# Side-chain swaps in a minibinder against UPF0246 protein DEA30_06785

The target is UPF0246 protein DEA30_06785 from Mycoplasmatota.

Target sequence: MKIILSPAKTFHPKITHSDDLPHFKREANHLMNMLKKVSPDAIQSSMKLSEKLLTDVIKMIHAYDQTSSKVIYTYHGQAFKSFDVNSLKESDLSFMQDHILILSGLYGVLKPNDGISLYRLEMQDQTLFNLYDYWKPKIGTYLKTYCKDEVIINLASEEYSKVIPSSIKMITLDFIEMIKGRQKRIAMHVKTMRGLCARYLIQNRITSIDDIKMITLNGYSYDSKRSTADLFVFTKEV

Starting binder sequence: VEFDPEQRRLFREARQYVLEDLEEARENNGSVDPEDIRDVVREFVEDYVDEDDREIAEAFFAQLLAEMEALFLQ

Backbone model:
Amino acid sequence: MKIILSPAKTFHPKITHSDDLPHFKREANHLMNMLKKVSPDAIQSSMKLSEKLLTDVIKMIHAYDQTSSKVIYTYHGQAFKSFDVNSLKESDLSFMQDHILILSGLYGVLKPNDGISLYRLEMQDQTLFNLYDYWKPKIGTYLKTYCKDEVIINLASEEYSKVIPSSIKMITLDFIEMIKGRQKRIAMHVKTMRGLCARYLIQNRITSIDDIKMITLNGYSYDSKRSTADLFVFTKEV
Amino acid sequence: VEFDPEQRRLFREARQYVLEDLEEARENNGSVDPEDIRDVVREFVEDYVDEDDREIAEAFFAQLLAEMEALFLQ
Repeated sequence: MKIILSPAKTFHPKITHSDDLPHFKREANHLMNMLKKVSPDAIQSSMKLSEKLLTDVIKMIHAYDQTSSKVIYTYHGQAFKSFDVNSLKESDLSFMQDHILILSGLYGVLKPNDGISLYRLEMQDQTLFNLYDYWKPKIGTYLKTYCKDEVIINLASEEYSKVIPSSIKMITLDFIEMIKGRQKRIAMHVKTMRGLCARYLIQNRITSIDDIKMITLNGYSYDSKRSTADLFVFTKEV
Repeated sequence: VEFDPEQRRLFREARQYVLEDLEEARENNGSVDPEDIRDVVREFVEDYVDEDDREIAEAFFAQLLAEMEALFLQ
């Protein structure tokens, strides 16, 4: 079983050195070399950056490939905070390395121990070109080879997971809150649940679809009435 | 704009995350300026309020921004 996560836009300041190279390191280097040639004004307008964020992005571009930090420790977004890699046991970390994949606008797809530099390039950014068209065939081929017939659990956002070709079968996990019969999806709570669920799958060695349907976590449980064969909806009564 | 009980709960939660992020930024960089506050507030408003609820999103943003500016721009 493989588990797919979105990247984060924010990074932990501490460097956790890695000698592991991303599978698409060559492609990431090409994209970054192209970014180095884009004017700061064009970057600012296309990525819709404040003046201060632009300064940070330019620093990251010029510092590219000077450090290599394990991606699972480096991403600092809410899904990664709730995943809480620092509290996992060594046996959990070994299992995680073989079962988690992380999408990235710059690197395409990452394993947890792959070394990255800090960057700003979202899959939906048009700064260079359509990154979905660039990455879709490459990611599709990678997933067919690496995942083979394994079940793929999608815990990535739609903005990222739509880079994956429709020929790749996945089961998407969704998390909704029920308030007096009315459905509500709060993006922050969904991000939290993606991290907690990924953590739960790793810690409990969950590798079967039936076991996924049995998960109860943070007040969420499987809702068969709202679910389909490729979409598992978990509901929480608030 | 007046928040309903669920919106008030989400506002308090968002406020706590914004506060923690800005305090961390101040610890790491020594200071927090108006652009930092605006960027962090916008990020968390987007995570708590659907963009279709523009009136509520603008109210969250305006109130969080005012509270954080009062705390950090002294």

All structures and binding effects here are computed rather than measured, and may be mistaken.

## 1. Variant E13->D/Y17->L

With E13->D/Y17->L, the predicted association with the target deteriorates sharply, and the starting design remains the current lead. Both swaps lie in the binder's first helix. D13 keeps the hydrogen bond that E13 makes to target H189, and L17 rests against target M188 as Y17 does. Both side chains are shorter, but the contacts do not explain so large a loss.

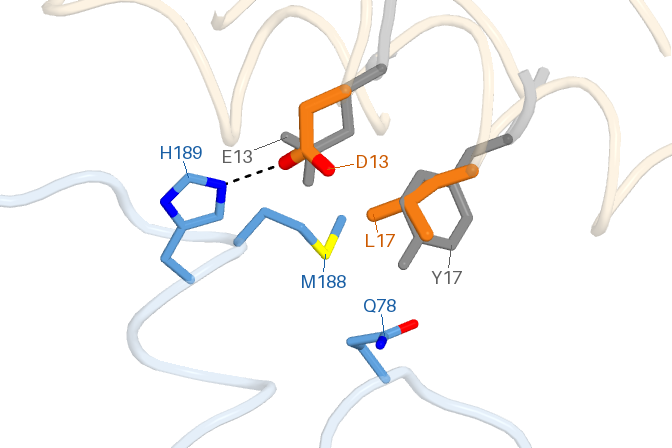
Y17->L and E13->D near target Q78, M188 and H189, with old side chains in gray, new ones in orange and target residues in blue. Throughout, dashed lines are the polar contacts of just the one model drawn; the description keeps to bonds found in a majority of the models.

## 2. Variant R9->M/L10->Y/E35->F

R9->M/L10->Y/E35->F is a predicted loss for binding and is not kept. In the first helix, M9 gives up a marginal contact with target V238, while Y10 still meets target I186. In the second, F35 lies against target K52 but cannot form the hydrogen bonds of E35 to the backbone of target E51 and K52. Binder D33 also loses its salt bridge to K52. Weaker polar anchoring may outweigh a new bridge from binder E6 to target R182.

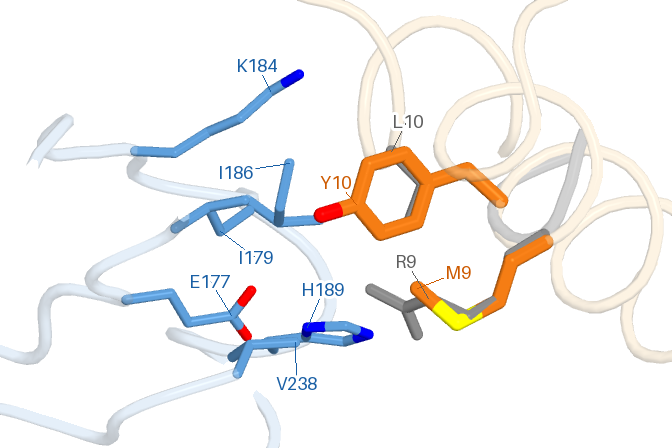
L10->Y and R9->M near target E177, I179, K184, I186, H189 and V238.

## 3. Variant E13->Y/D39->Q/F44->E

Versus the current lead, E13->Y/D39->Q/F44->E is predicted to be a much weaker binder and is discarded. In the lead, E13 hydrogen-bonds to target H189, while in the second helix D39 hydrogen-bonds to target S50 and F44 covers target M188. The variant cannot be placed reliably, so its contacts are unknown. A charge beside the nonpolar methionine is one plausible cost.

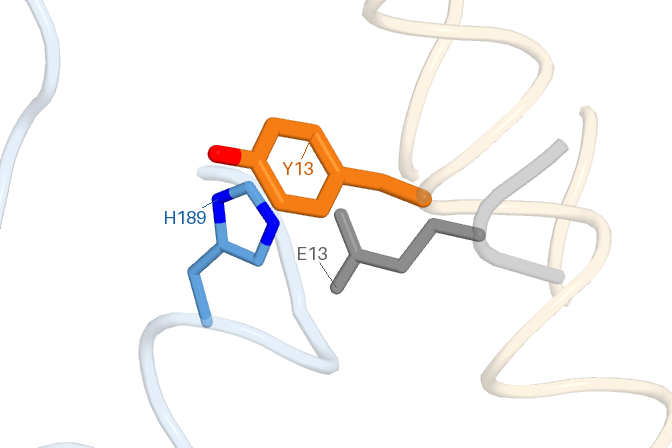
E13->Y beside target H189.

## 4. Variant L10->I/E13->F/E35->Y

With L10->I/E13->F/E35->Y, modelled association falls steeply, leaving the lead unchanged. Again no dependable binding arrangement emerges. Rings replace the glutamates that hydrogen-bond to target H189 and the target backbone at E51 and K52, and the leucine against target I186 changes its branching. Both variants with an aromatic at binder position 13 share this uncertainty, which casts suspicion on that swap without isolating it.

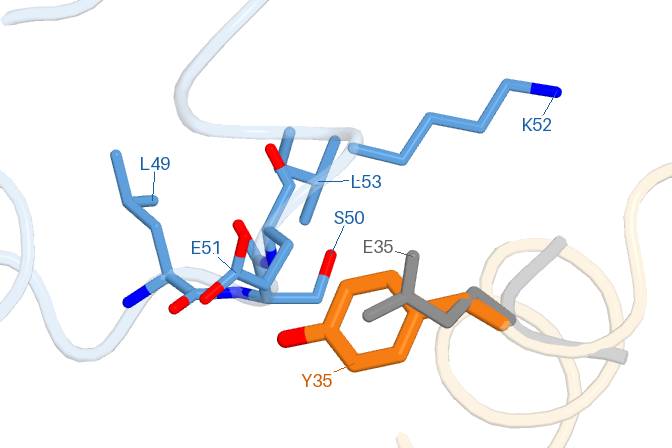
E35->Y near target L49, S50, E51, K52 and L53, with the variant laid onto the earlier design's pose.

## 5. Variant D36->E/D47->E/Y48->D

D36->E/D47->E/Y48->D, all in the second helix, counts as a predicted loss and is dropped. The binder shifts on the target. E47 forms salt bridges with target K9 and K191, and D48 bridges to K191 and takes over the backbone hydrogen bond to target M188 from D47. However, the Y48 ring against target I186 and M188 is gone, and binder positions 33 and 36 both lose their bridges to target K52. The new charge pairs apparently do not compensate.

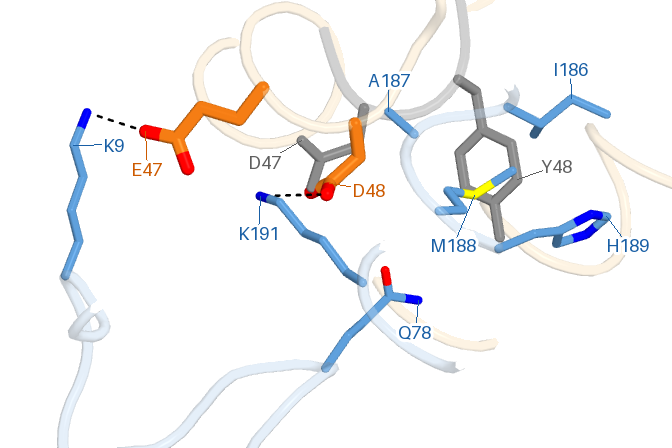
D47->E and Y48->D near target K9, Q78, I186, A187, M188, H189 and K191.

## 6. Variant Y48->F/D53->E

Against the current lead, Y48->F/D53->E is probably the stronger binder by prediction, and it becomes the new lead. F48 preserves the ring contact with target I186 and M188 while shedding a hydroxyl, which may suit these nonpolar neighbours. In the loop after the second helix, D53 has no stable partner, whereas the longer E53 just reaches the positively charged target K184. Either swap could account for the gain.

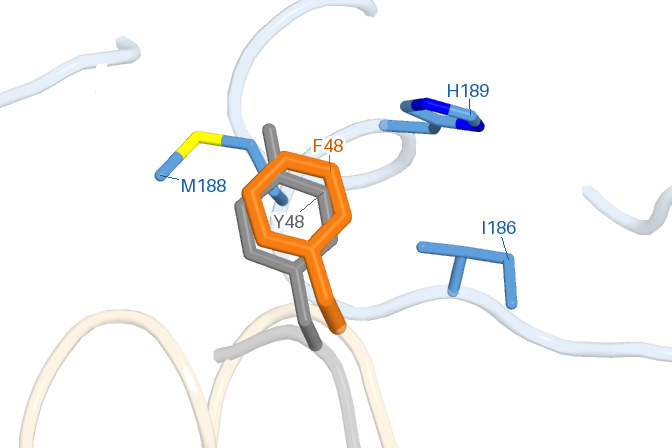
Y48->F near target I186, M188 and H189.

## 7. Variant E6->H/D39->R/V49->I

With E6->H/D39->R/V49->I, the predicted association seems to hold, and the lead is retained. H6, early in the first helix, lies against target I179 as E6 does. R39 forfeits the hydrogen bond to target S50, and loop position 49 has no lasting target contact with either side chain. Binder F48 also slips off target I186. These lost contacts may be minor, or offset by another swap.

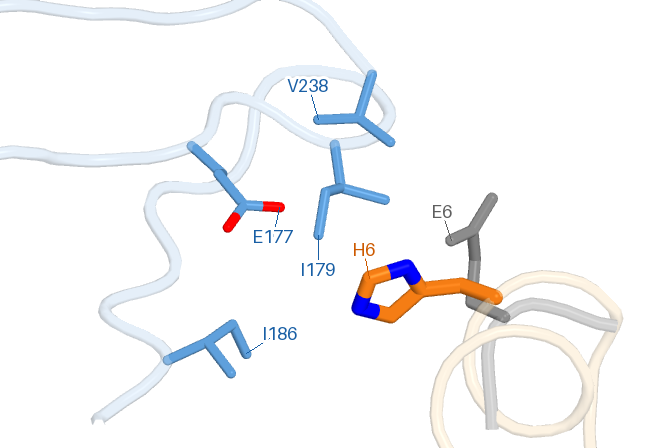
E6->H near target E177, I179, I186 and V238.

## 8. Variant N28->E/D36->E/F48->L

The prediction makes N28->E/D36->E/F48->L a large loss for binding, so it is set aside. E28, in the first helix, meets target P13 more fully than N28, but L48 keeps target M188 without I186. E36 loses the salt bridge to target K52, as does binder D33. Both variants carrying D36->E lose these bridges, suggesting that the shorter aspartate positions its charge better.

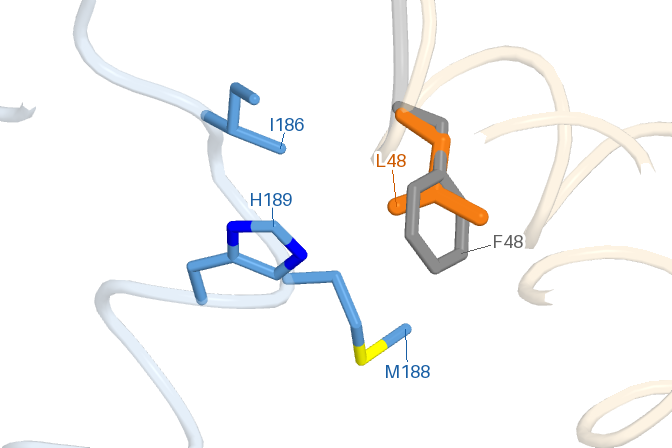
F48->L near target I186, M188 and H189.

## 9. Variant E46->K/F48->V

Relative to the current lead, E46->K/F48->V is expected to bind far more weakly and is not adopted. K46, in the second helix, abandons a faint contact with target A187. V48 only grazes target I186 and M188, probably being too small to replace a ring. Elsewhere, binder E13 no longer lies against target H189, and the bridge from binder D33 to target K52 disappears.

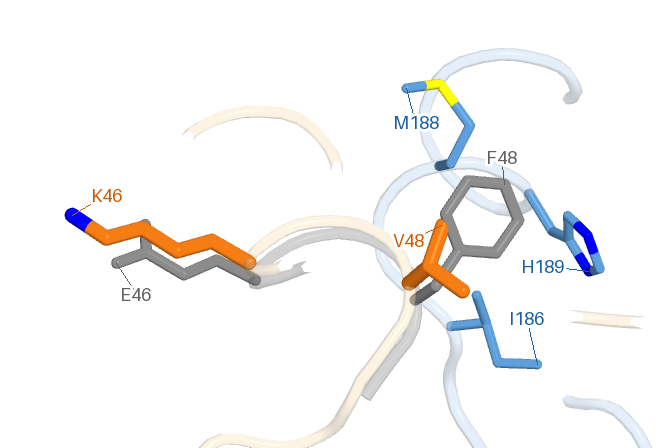
F48->V and E46->K near target I186, M188 and H189.

## 10. Variant Y17->H/N28->W

With Y17->H/N28->W, the predicted association improves, and this variant becomes the current lead. N28 only brushes target P13, whereas W28 spreads across target H12, P13 and H76. A broad indole is well suited to lying against histidine and proline rings. H17 makes less contact with target Q78 and M188 than Y17, and binder F48 loses target I186. The tryptophan is therefore the likelier source of the gain, though it is not tested alone.

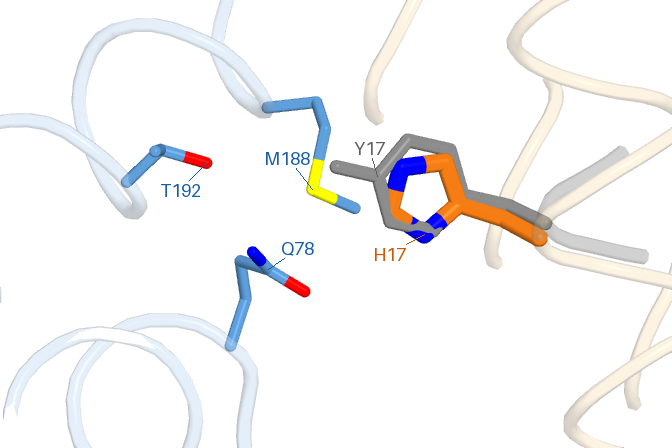
Y17->H near target Q78, M188 and T192.

## 11. Variant L10->R/D36->S

L10->R/D36->S amounts to a computed loss for binding and is not carried forward. R10 still meets target I186 but brings a positive charge close to target K184. The short, neutral S36 cannot form the salt bridge of D36 with target K52, and the bridge from binder D33 goes too. Repulsion at one lysine and lost attraction at another could both contribute.

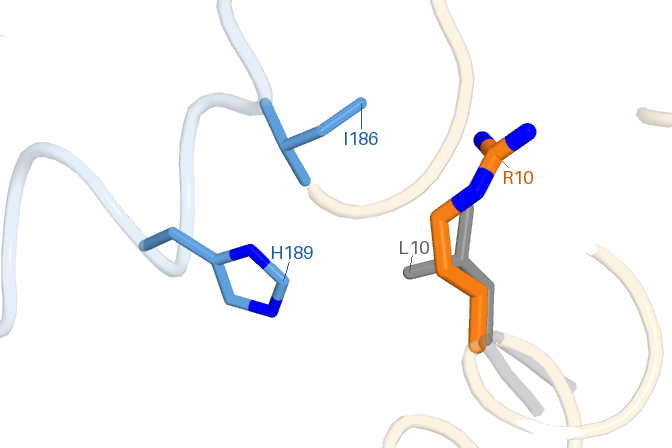
L10->R near target I186 and H189.

## 12. Variant E6->A/D21->P/E53->D

Versus the current lead, E6->A/D21->P/E53->D is probably a far weaker binder in the model and is rejected. A6 removes an acid near target E177 but no longer reaches target I179. P21 gives up a salt bridge to target K81, although binder E20 supplies another. D53 falls short of the bridge E53 makes with target K184. Proline may also distort the first helix, which would fit binder W28 losing target H12 and H76.

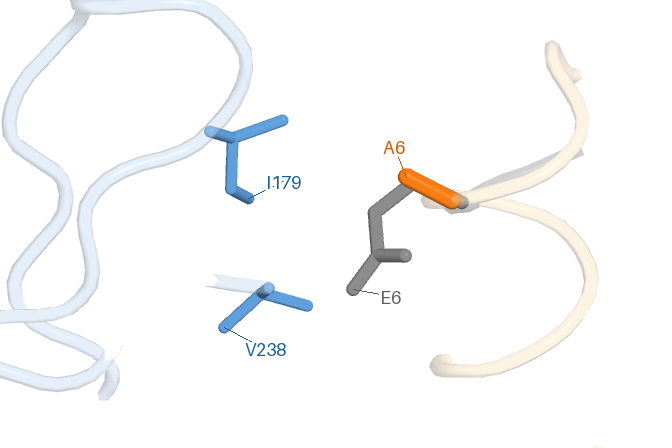
E6->A near target I179 and V238.

## 13. Variant E6->I/F48->T

With E6->I/F48->T, predicted association deteriorates markedly, and the lead stands. I6 keeps the contact with target I179 and removes the like-charge encounter with target E177, which should be benign. T48, however, scarcely reaches target M188, on which F48 rests, and binder E13 again stops lying against target H189. The resemblance to the valine variant points to the small side chain at position 48.

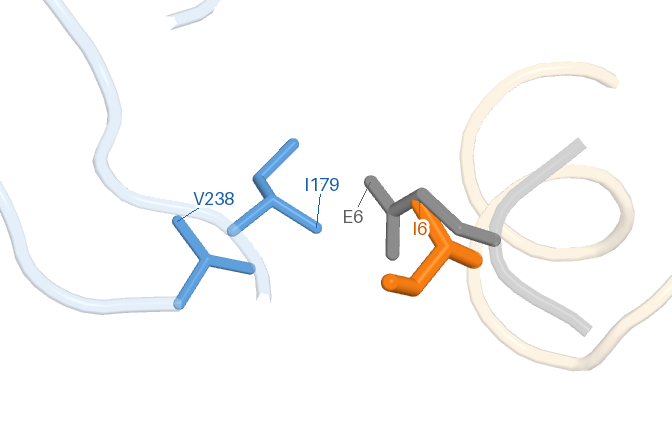
E6->I near target I179 and V238.

## 14. Variant E6->F/E35->D/F44->L

E6->F/E35->D/F44->L emerges as a predicted gain for binding and takes over as the current lead. F6 removes the acid near target E177 and spans target I179 and I186, where H6 and I6 engage only I179. The other swaps reduce contact: D35 loses a hydrogen bond to the backbone of target K52, and L44 only skims target M188. The wider nonpolar contact of F6 is thus the most plausible, though unisolated, explanation.

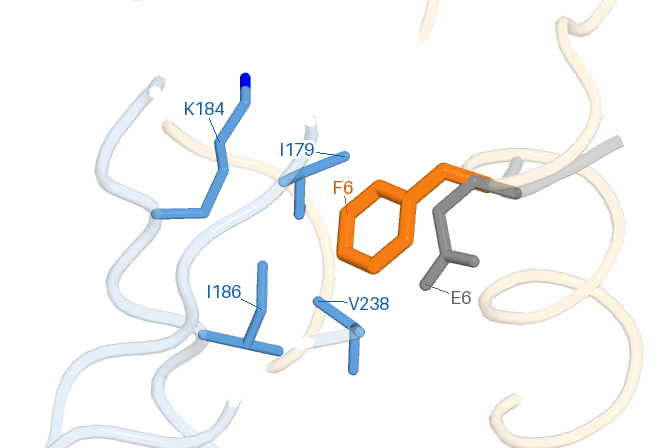
E6->F near target I179, K184, I186 and V238.

## 15. Variant F48->W/E53->S

Compared with the current lead, F48->W/E53->S is predicted to be much the weaker binder and is not kept. W48 still rests on target M188, but binder E13 no longer lies against target H189, perhaps because the larger ring disturbs the local fit. S53 loses the salt bridge to target K184. New contacts, including a bridge from binder E43 to target R120, appear insufficient to compensate.

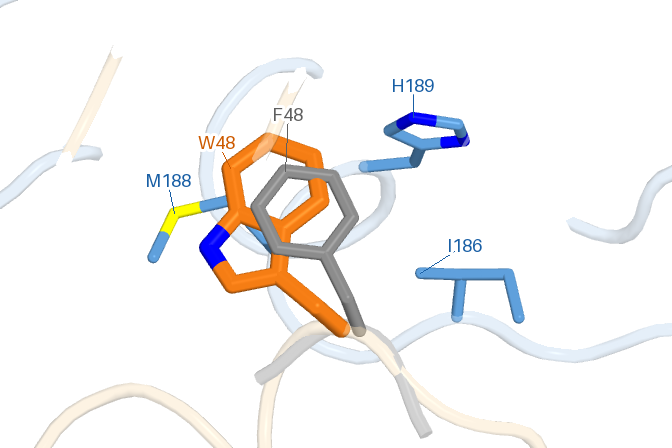
F48->W near target I186, M188 and H189.

## The resulting design and what the target favors

The best design is variant 14, which accumulates E6->F/Y17->H/N28->W/E35->D/F44->L/Y48->F/D53->E. It is predicted to bind far better than the start, with a confidently modelled interface.

Final binder sequence: VEFDPFQRRLFREARQHVLEDLEEAREWNGSVDPDDIRDVVRELVEDFVDEDEREIAEAFFAQLLAEMEALFLQ

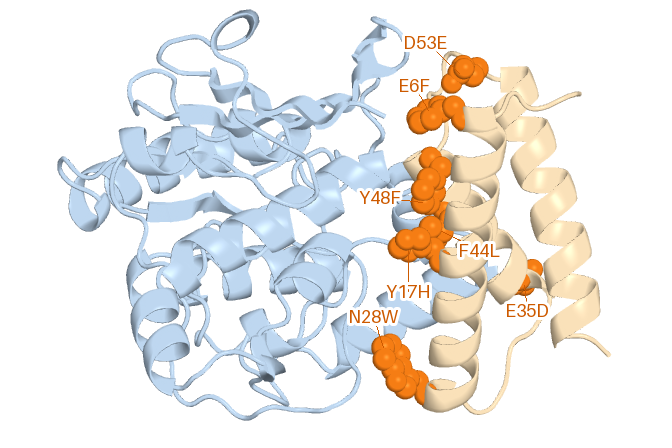
The final complex, with the target in pale blue, the binder in pale orange and side chains that differ from the start as orange spheres.

The predictions favor nonpolar cover of target I179, I186 and M188, supplied by binder F6, L10 and F48 with H17 alongside. They also favor a broad ring at binder position 28 against target H12, P13 and H76. Position 48 appears to prefer phenylalanine, since every variant replacing it fares much worse, although each carries other swaps.

Around these patches, the favored binder presents acids to target lysines: D33 and D36 to K52, D21 and E24 to K81, D47 to K191, and E53 to K184. Length seems to matter, with aspartate preferred at 36 and glutamate at 53. Binder E13 hydrogen-bonds to target H189, and the backbone of D47 pairs with that of target A187 and M188. Binder positions 35 and 39 look more tolerant.

With the caveat that no swap is tested singly, the predictions argue against replacing binder E13, shrinking or enlarging F48, putting proline in the first helix, placing positive charge near target K184, and breaking the salt bridges to target K52.